User: The target is a YlxR domain-containing protein: MRNKKIPLRKCIITGERLPKGELLRIAYSKDGALTIDPTGKAPGRGFYIVKSVEACEKAKKKNAIFHQLKMPEQESFYDELIAYVKSLEESTNG

The starting nanobody, numbered sequentially along its chain, is: QLQLQESGPGLVKPSETLSLTCTVSGGSVTIVGSSNSWIRQPPGKGLEWIGHILFTGYTGYNPSLKNRVTISVDTSKNQFSLKLSSVTAADTAVYYCARENALLGDEESRGQGTLVTVSS

In silico complex, binder last:
Amino acid sequence: MRNKKIPLRKCIITGERLPKGELLRIAYSKDGALTIDPTGKAPGRGFYIVKSVEACEKAKKKNAIFHQLKMPEQESFYDELIAYVKSLEESTNG
Amino acid sequence: QLQLQESGPGLVKPSETLSLTCTVSGGSVTIVGSSNSWIRQPPGKGLEWIGHILFTGYTGYNPSLKNRVTISVDTSKNQFSLKLSSVTAADTAVYYCARENALLGDEESRGQGTLVTVSS
Repeated sequence: MRNKKIPLRKCIITGERLPKGELLRIAYSKDGALTIDPTGKAPGRGFYIVKSVEACEKAKKKNAIFHQLKMPEQESFYDELIAYVKSLEESTNG
Repeated sequence: QLQLQESGPGLVKPSETLSLTCTVSGGSVTIVGSSNSWIRQPPGKGLEWIGHILFTGYTGYNPSLKNRVTISVDTSKNQFSLKLSSVTAADTAVYYCARENALLGDEESRGQGTLVTVSS
């Protein structure tokens, strides 16, 4: 019988600590590549964000992700992220 | 009931493109929250994630494969595919396709695997 507590992770944008399954993992590598990683299987370091269009748009406006990673901004990543989360929200709310 | 089956050539010459197809049966290749991925296991080594294509069409790839990877979906054939360009002997591995549902967090199905050998 599996009876394990779901680990909490901190959203890099909001600072909230939520169950890992409620958050979206983003993988990034030493080469600067970022990957939207909903299943957690991509290699490398990762961080977590809430699955909210509003939060992701806010992060884009402030460049919160790349500023915190100390990497050059990739506007296209924010656009892809927002598109993914928006599609997910629309499908689950339907 | 969801079943995945890899197909493609088992032997590929160096510098050519490795091309595999995963046929999905018992369900749709794309559903909300789905992630279709390719994984490989070189001889004597652990599993290596190659990349995935999400239900939105977004692709994410392992940076260690140096932009040699393309993953695509053909919904009319209920398939998704892997192309790995410019192969070398280091790309010899058992290749697996897998389907996961990111909303559930679990792997739904994985193919049996197909050995691809890169050799002259």

Reply: Every structure and effect on binding described here is computed rather than measured.

User: The first round combines L54F, Y58Q and L103F. In the binder's CDR2, Leu54 touches target Ile36, Pro38 and Tyr84, while Tyr58 touches target Ile36 and Glu80. In CDR3, Leu103 meets target Leu88 and Thr92. Is binding weaker or stronger?

Reply: Much weaker, by prediction, and the variant has no reliable pose. The larger phenylalanines may crowd the interface, but no single swap can be blamed.

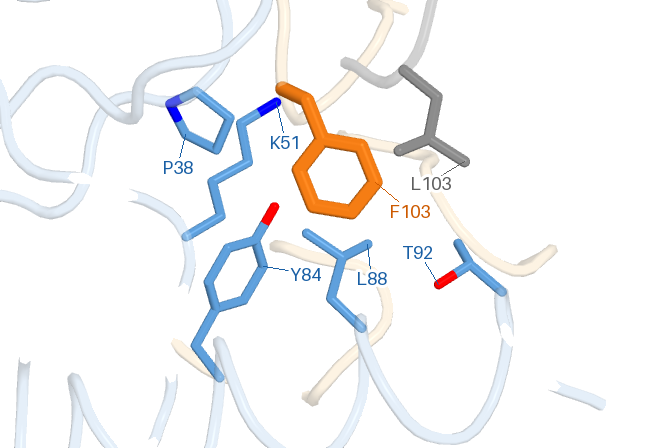
L103F is overlaid on the earlier pose near target Leu88 and Thr92, with the old side chain gray, the new one orange and target residues blue. Only one of the repeated predictions is pictured each time, with dashes for its possible hydrogen bonds; the text counts only contacts that most of the models share.

User: Binder Tyr58 also hydrogen-bonds to the backbone of target Ile36. Is binding up, down or flat after Y58E alone?

Reply: Sharply down, in the prediction. No convincing complex emerges, plausibly because the new carboxylate would face the negative charge of target Glu80.

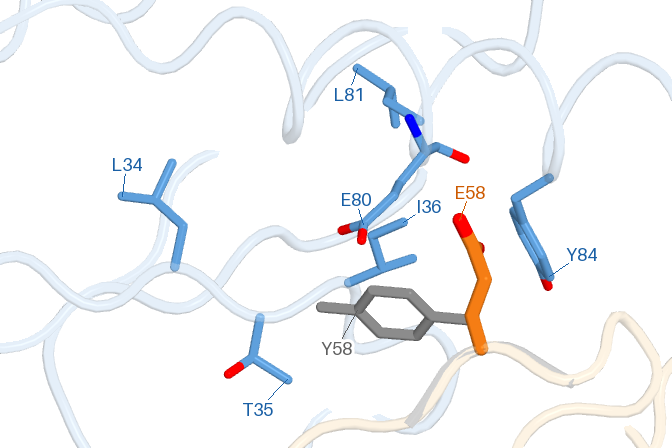
Y58E is overlaid on the earlier pose near target Ile36 and Glu80.

User: Ser35, in CDR1, just grazes target Thr39. How does S35Q affect affinity?

Reply: Predicted affinity falls steeply, and the binder's placement becomes uncertain. Serine makes little contact, but its space may be too tight for a long polar side chain.

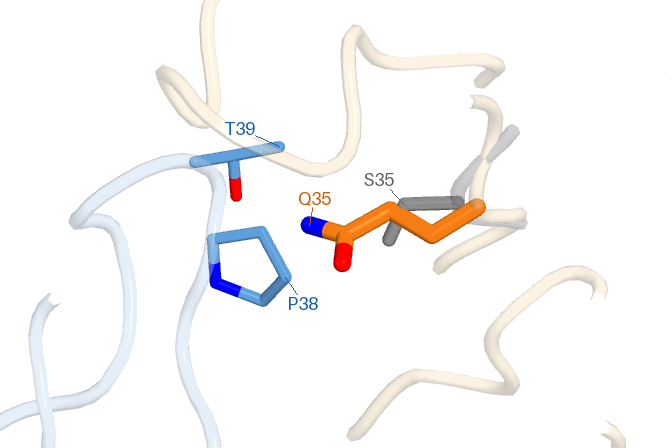
S35Q is overlaid on the earlier pose near target Pro38 and Thr39.

User: Phe55, in CDR2, rests against the target's helical residues Tyr84, Ser87 and Leu88. Does F55M favour or disfavour complex formation?

Reply: Formation is predicted to be disfavoured. Methionine reaches the same residues, so the contacts alone do not explain the loss. A flexible chain may fit the helix less snugly than a flat ring.

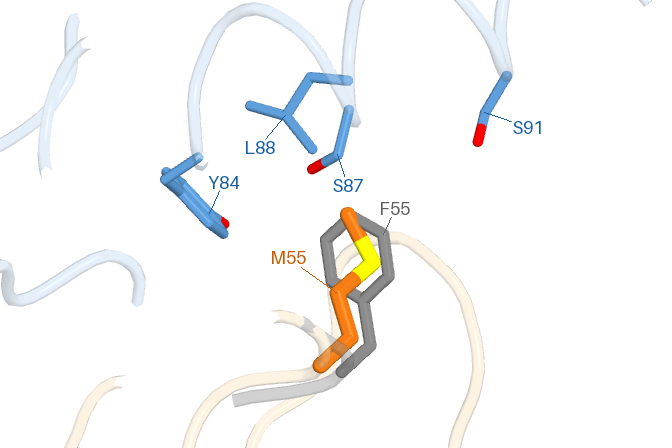
F55M is shown with target Tyr84, Ser87 and Leu88.

User: Back at binder Ser35, beside target Thr39, is binding weaker or stronger with S35H?

Reply: Far weaker, as modelled, with no dependable pose. Histidine and glutamine differ in shape but both are much bigger than serine, which suggests limited room.

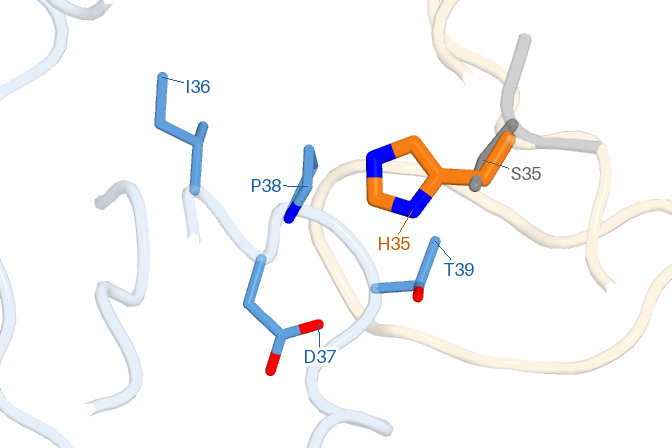
S35H is overlaid on the earlier pose near target Pro38 and Thr39.

User: Glu100, in CDR3, hydrogen-bonds to target Thr39 and forms a salt bridge with target Lys41. Up, down or flat after E100K?

Reply: Computed binding goes a long way down, leaving no trustworthy arrangement. Reversing the charge probably turns attraction to target Lys41 into repulsion.

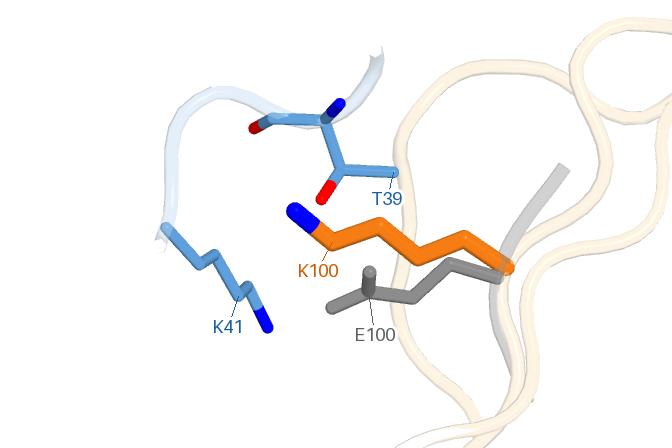
E100K is overlaid on the earlier pose near target Thr39 and Lys41.

User: This round joins Y58Q, G60R and E100I. Binder Tyr58 contacts target Ile36 and Glu80, Gly60 in CDR2 brushes target Thr35, and binder Glu100 holds target Thr39 and Lys41. What happens to affinity?

Reply: It is predicted to drop heavily, and the new contacts cannot be assigned. Isoleucine cannot keep the salt bridge, and arginine may not fit where glycine sits, but the effects are not separable.

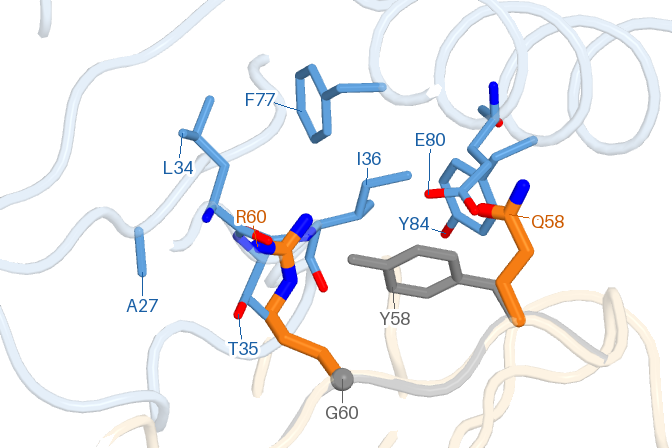
Y58Q and G60R are overlaid on the earlier pose near target Thr35, Ile36 and Glu80.

User: Y58T replaces the binder tyrosine that lies against target Ile36 and Glu80. Is the complex favoured or disfavoured?

Reply: Strongly favoured, by prediction, so Y58T enters the running best. Threonine loses the backbone hydrogen bond to target Ile36 and only skims Glu80, so the contacts do not account for the gain. Perhaps a small, neutral residue relieves crowding without bringing glutamate's charge.

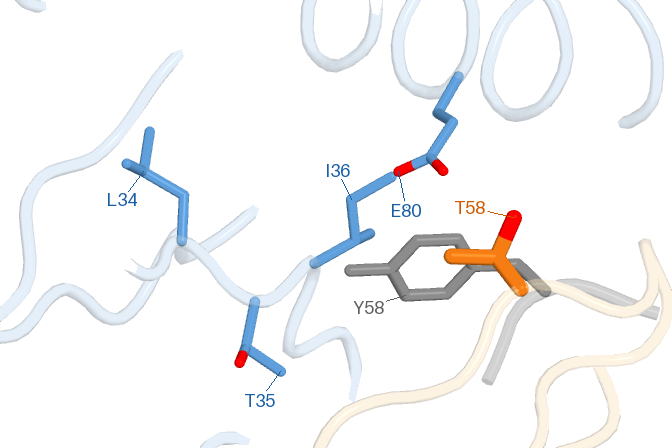
Y58T is shown with target Ile36 and Glu80.

User: With Y58T kept, binder Phe55 still lies on target Tyr84, Ser87 and Leu88. Weaker or stronger with F55H?

Reply: Predicted binding is much weaker, with no settled pose. In this design, the smaller, more polar ring may give up hydrophobic contact that the binder needs.

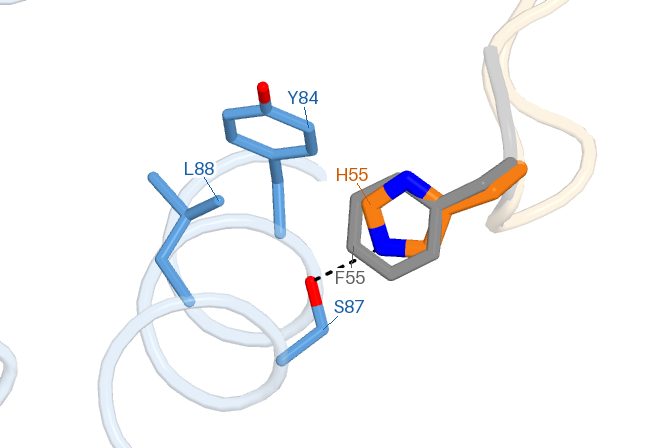
F55H is shown with target Tyr84, Ser87 and Leu88.

User: Val32, in CDR1, leans on the target's helical Ser91. Is binding up, down or flat after V32E?

Reply: Far down, as computed, and the binder cannot be placed reliably. A longer, charged side chain may be costly to hold against the helix without a positive partner.

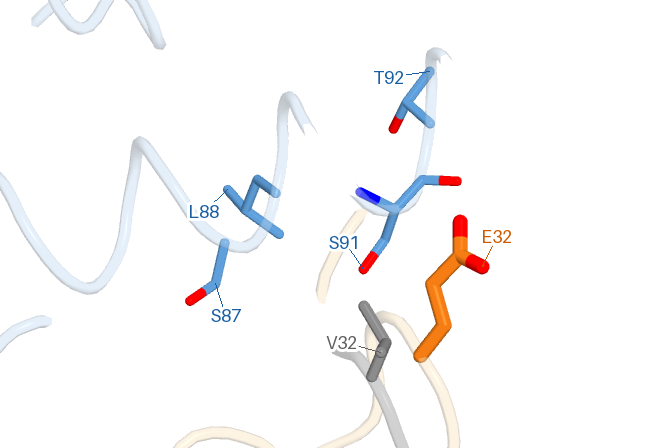
V32E is shown with target Leu88, Ser91 and Thr92.

User: His52, in CDR2, hydrogen-bonds to the backbone of target Ile36. What does H52N do to affinity?

Reply: Modelled affinity decreases greatly, and no clear pose remains. Asparagine can form hydrogen bonds too, but it is shorter and may not reach that backbone.

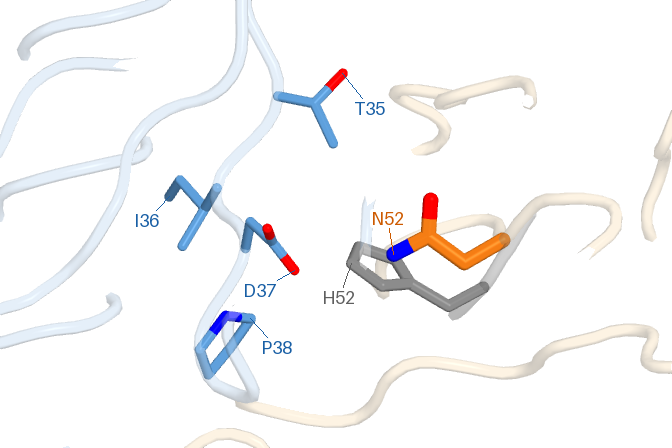
H52N is shown with target Thr35, Ile36 and Asp37.

User: Next come G33A, F55L and E108I together. Gly33 in CDR1 lightly touches target Leu88, binder Phe55 covers target Tyr84, Ser87 and Leu88, and Glu108 in CDR3 forms a salt bridge with target Lys41. Is complex formation favoured or disfavoured?

Reply: Heavily disfavoured, in the prediction, with no credible geometry. The lost charge pair, the lost ring or the added methyl group could each contribute.

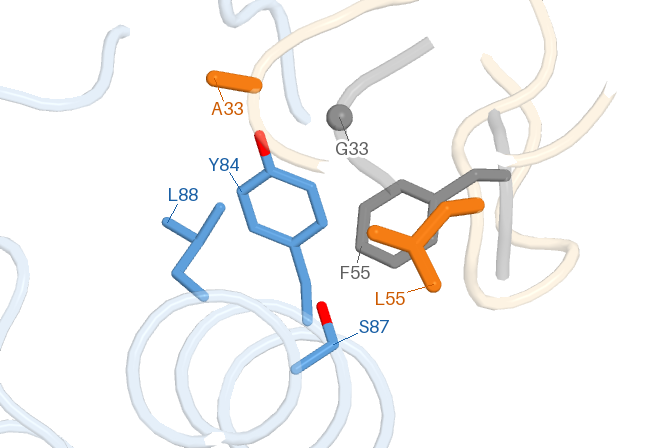
F55L and G33A are shown with target Tyr84, Ser87 and Leu88.

User: Ala102, in CDR3, sits against Pro38 in a target loop. How does A102V affect affinity?

Reply: Predicted affinity increases, and A102V joins Y58T in the running best. Valine touches the same proline, and its extra methyl groups probably cover that nonpolar ring more fully.

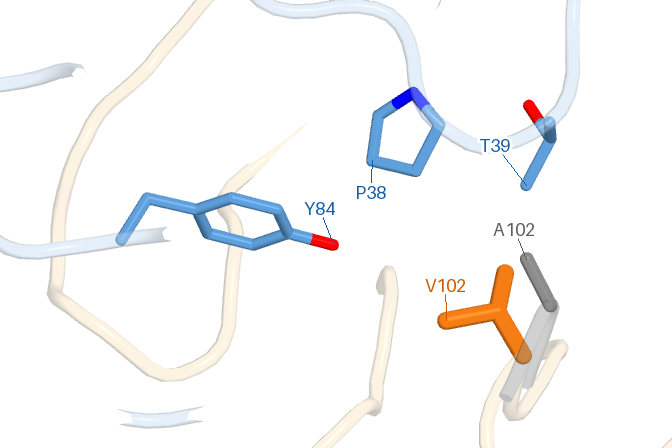
A102V is shown with target Pro38, Thr39 and Tyr84.

User: On this background, binder Phe55 again contacts target Tyr84, Ser87 and Leu88. Up, down or flat after F55H now?

Reply: About flat, by prediction, so the running best is unchanged. Histidine keeps target Tyr84 and Ser87, loses Leu88 and gains a hydrogen bond to Ser87, which may be an even trade. The same swap costs a great deal without A102V, so binder Val102 perhaps steadies the complex enough to tolerate it.

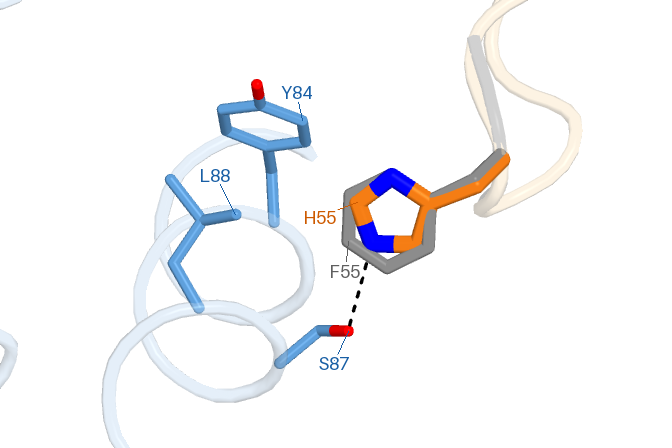
F55H is shown with target Tyr84, Ser87 and Leu88.

User: This round combines S28P, S35V and F55H. Ser28 in CDR1 has no lasting target contact, binder Ser35 grazes target Pro38 and Thr39, and binder Phe55 meets target Tyr84, Ser87 and Leu88. Weaker or stronger?

Reply: Stronger, as modelled, and all three swaps are carried forward. Binder Val35 nestles against target Thr39, His55 again hydrogen-bonds to target Ser87, and Pro28 makes no consistent contact. Since F55H alone changes little, the gain probably involves the other swaps. Compact valine may fit where glutamine and histidine cannot, and proline may stiffen CDR1, but neither is tested alone.

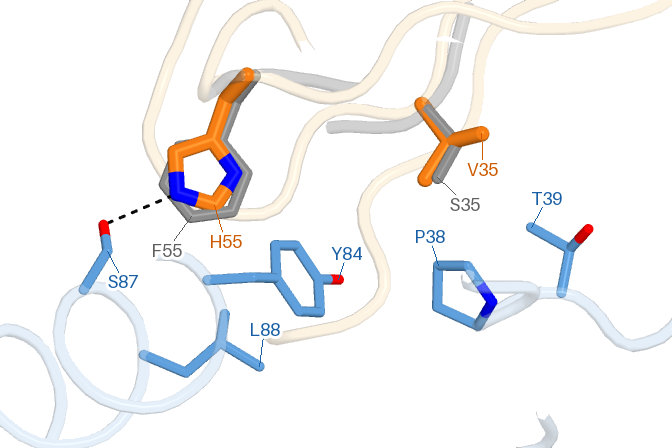
F55H and S35V are shown with target Pro38, Thr39, Tyr84 and Ser87.

User: Now take G33T, L54G and G60R. The binder's Gly33 and Gly60 brush target Leu88 and Thr35 respectively, and its Leu54 sits against target Ile36, Pro38 and Tyr84. What is the effect on affinity?

Reply: A large decrease is predicted, with no well-defined complex, so the running best stands. Removing leucine probably empties a hydrophobic contact, while replacing the glycines may cause clashes. Their shares of the loss are unknown.

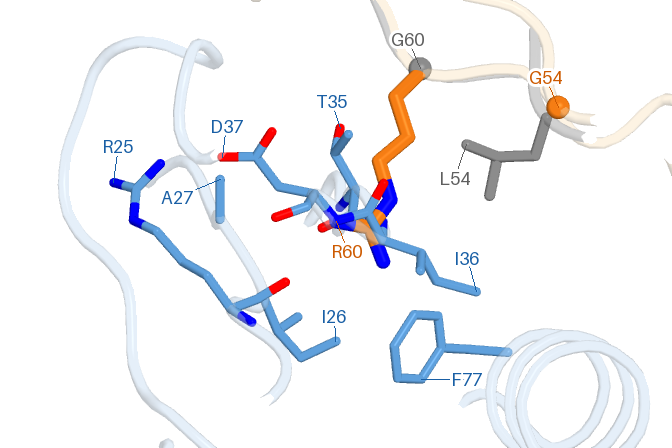
G60R and L54G are overlaid on the earlier pose near target Thr35, Ile36 and Asp37.

User: Which design is best overall?

Reply: The one carrying S28P, S35V, F55H, Y58T and A102V, which has a confidently modelled interface and is predicted to bind far better than the start: QLQLQESGPGLVKPSETLSLTCTVSGGPVTIVGSVNSWIRQPPGKGLEWIGHILHTGTTGYNPSLKNRVTISVDTSKNQFSLKLSSVTAADTAVYYCARENVLLGDEESRGQGTLVTVSS

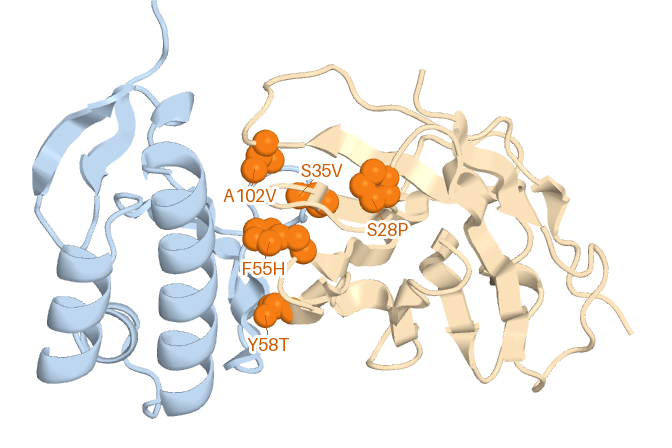
The whole final complex shows the target in pale blue and the binder in pale orange, with side chains that differ from the start as orange spheres.

User: What does this target want from a binder?

Reply: The predictions favour close nonpolar packing around target Ile36, Pro38 and Thr39, supplied by binder Leu54, Val102 and Val35, with binder His52 bonding to the Ile36 backbone. Target Lys41 suits acidic partners, here Glu100 and Glu108, while framework Trp49 covers target Lys41 to Pro43.

Along the target helix, they favour hydrophobic binder residues at 32 and 103 and a ring at 55: phenylalanine, or histidine once Val102 is present. At binder position 58, small, neutral threonine is preferred to tyrosine despite making less contact.

They argue against glutamate at binder positions 32 and 58, lysine at 100, bulky polar residues at 35, asparagine at 52 and methionine at 55. Keeping binder Gly33, Gly60, Leu54, Leu103 and Glu108 looks prudent, though their replacements lose only as parts of combined swaps.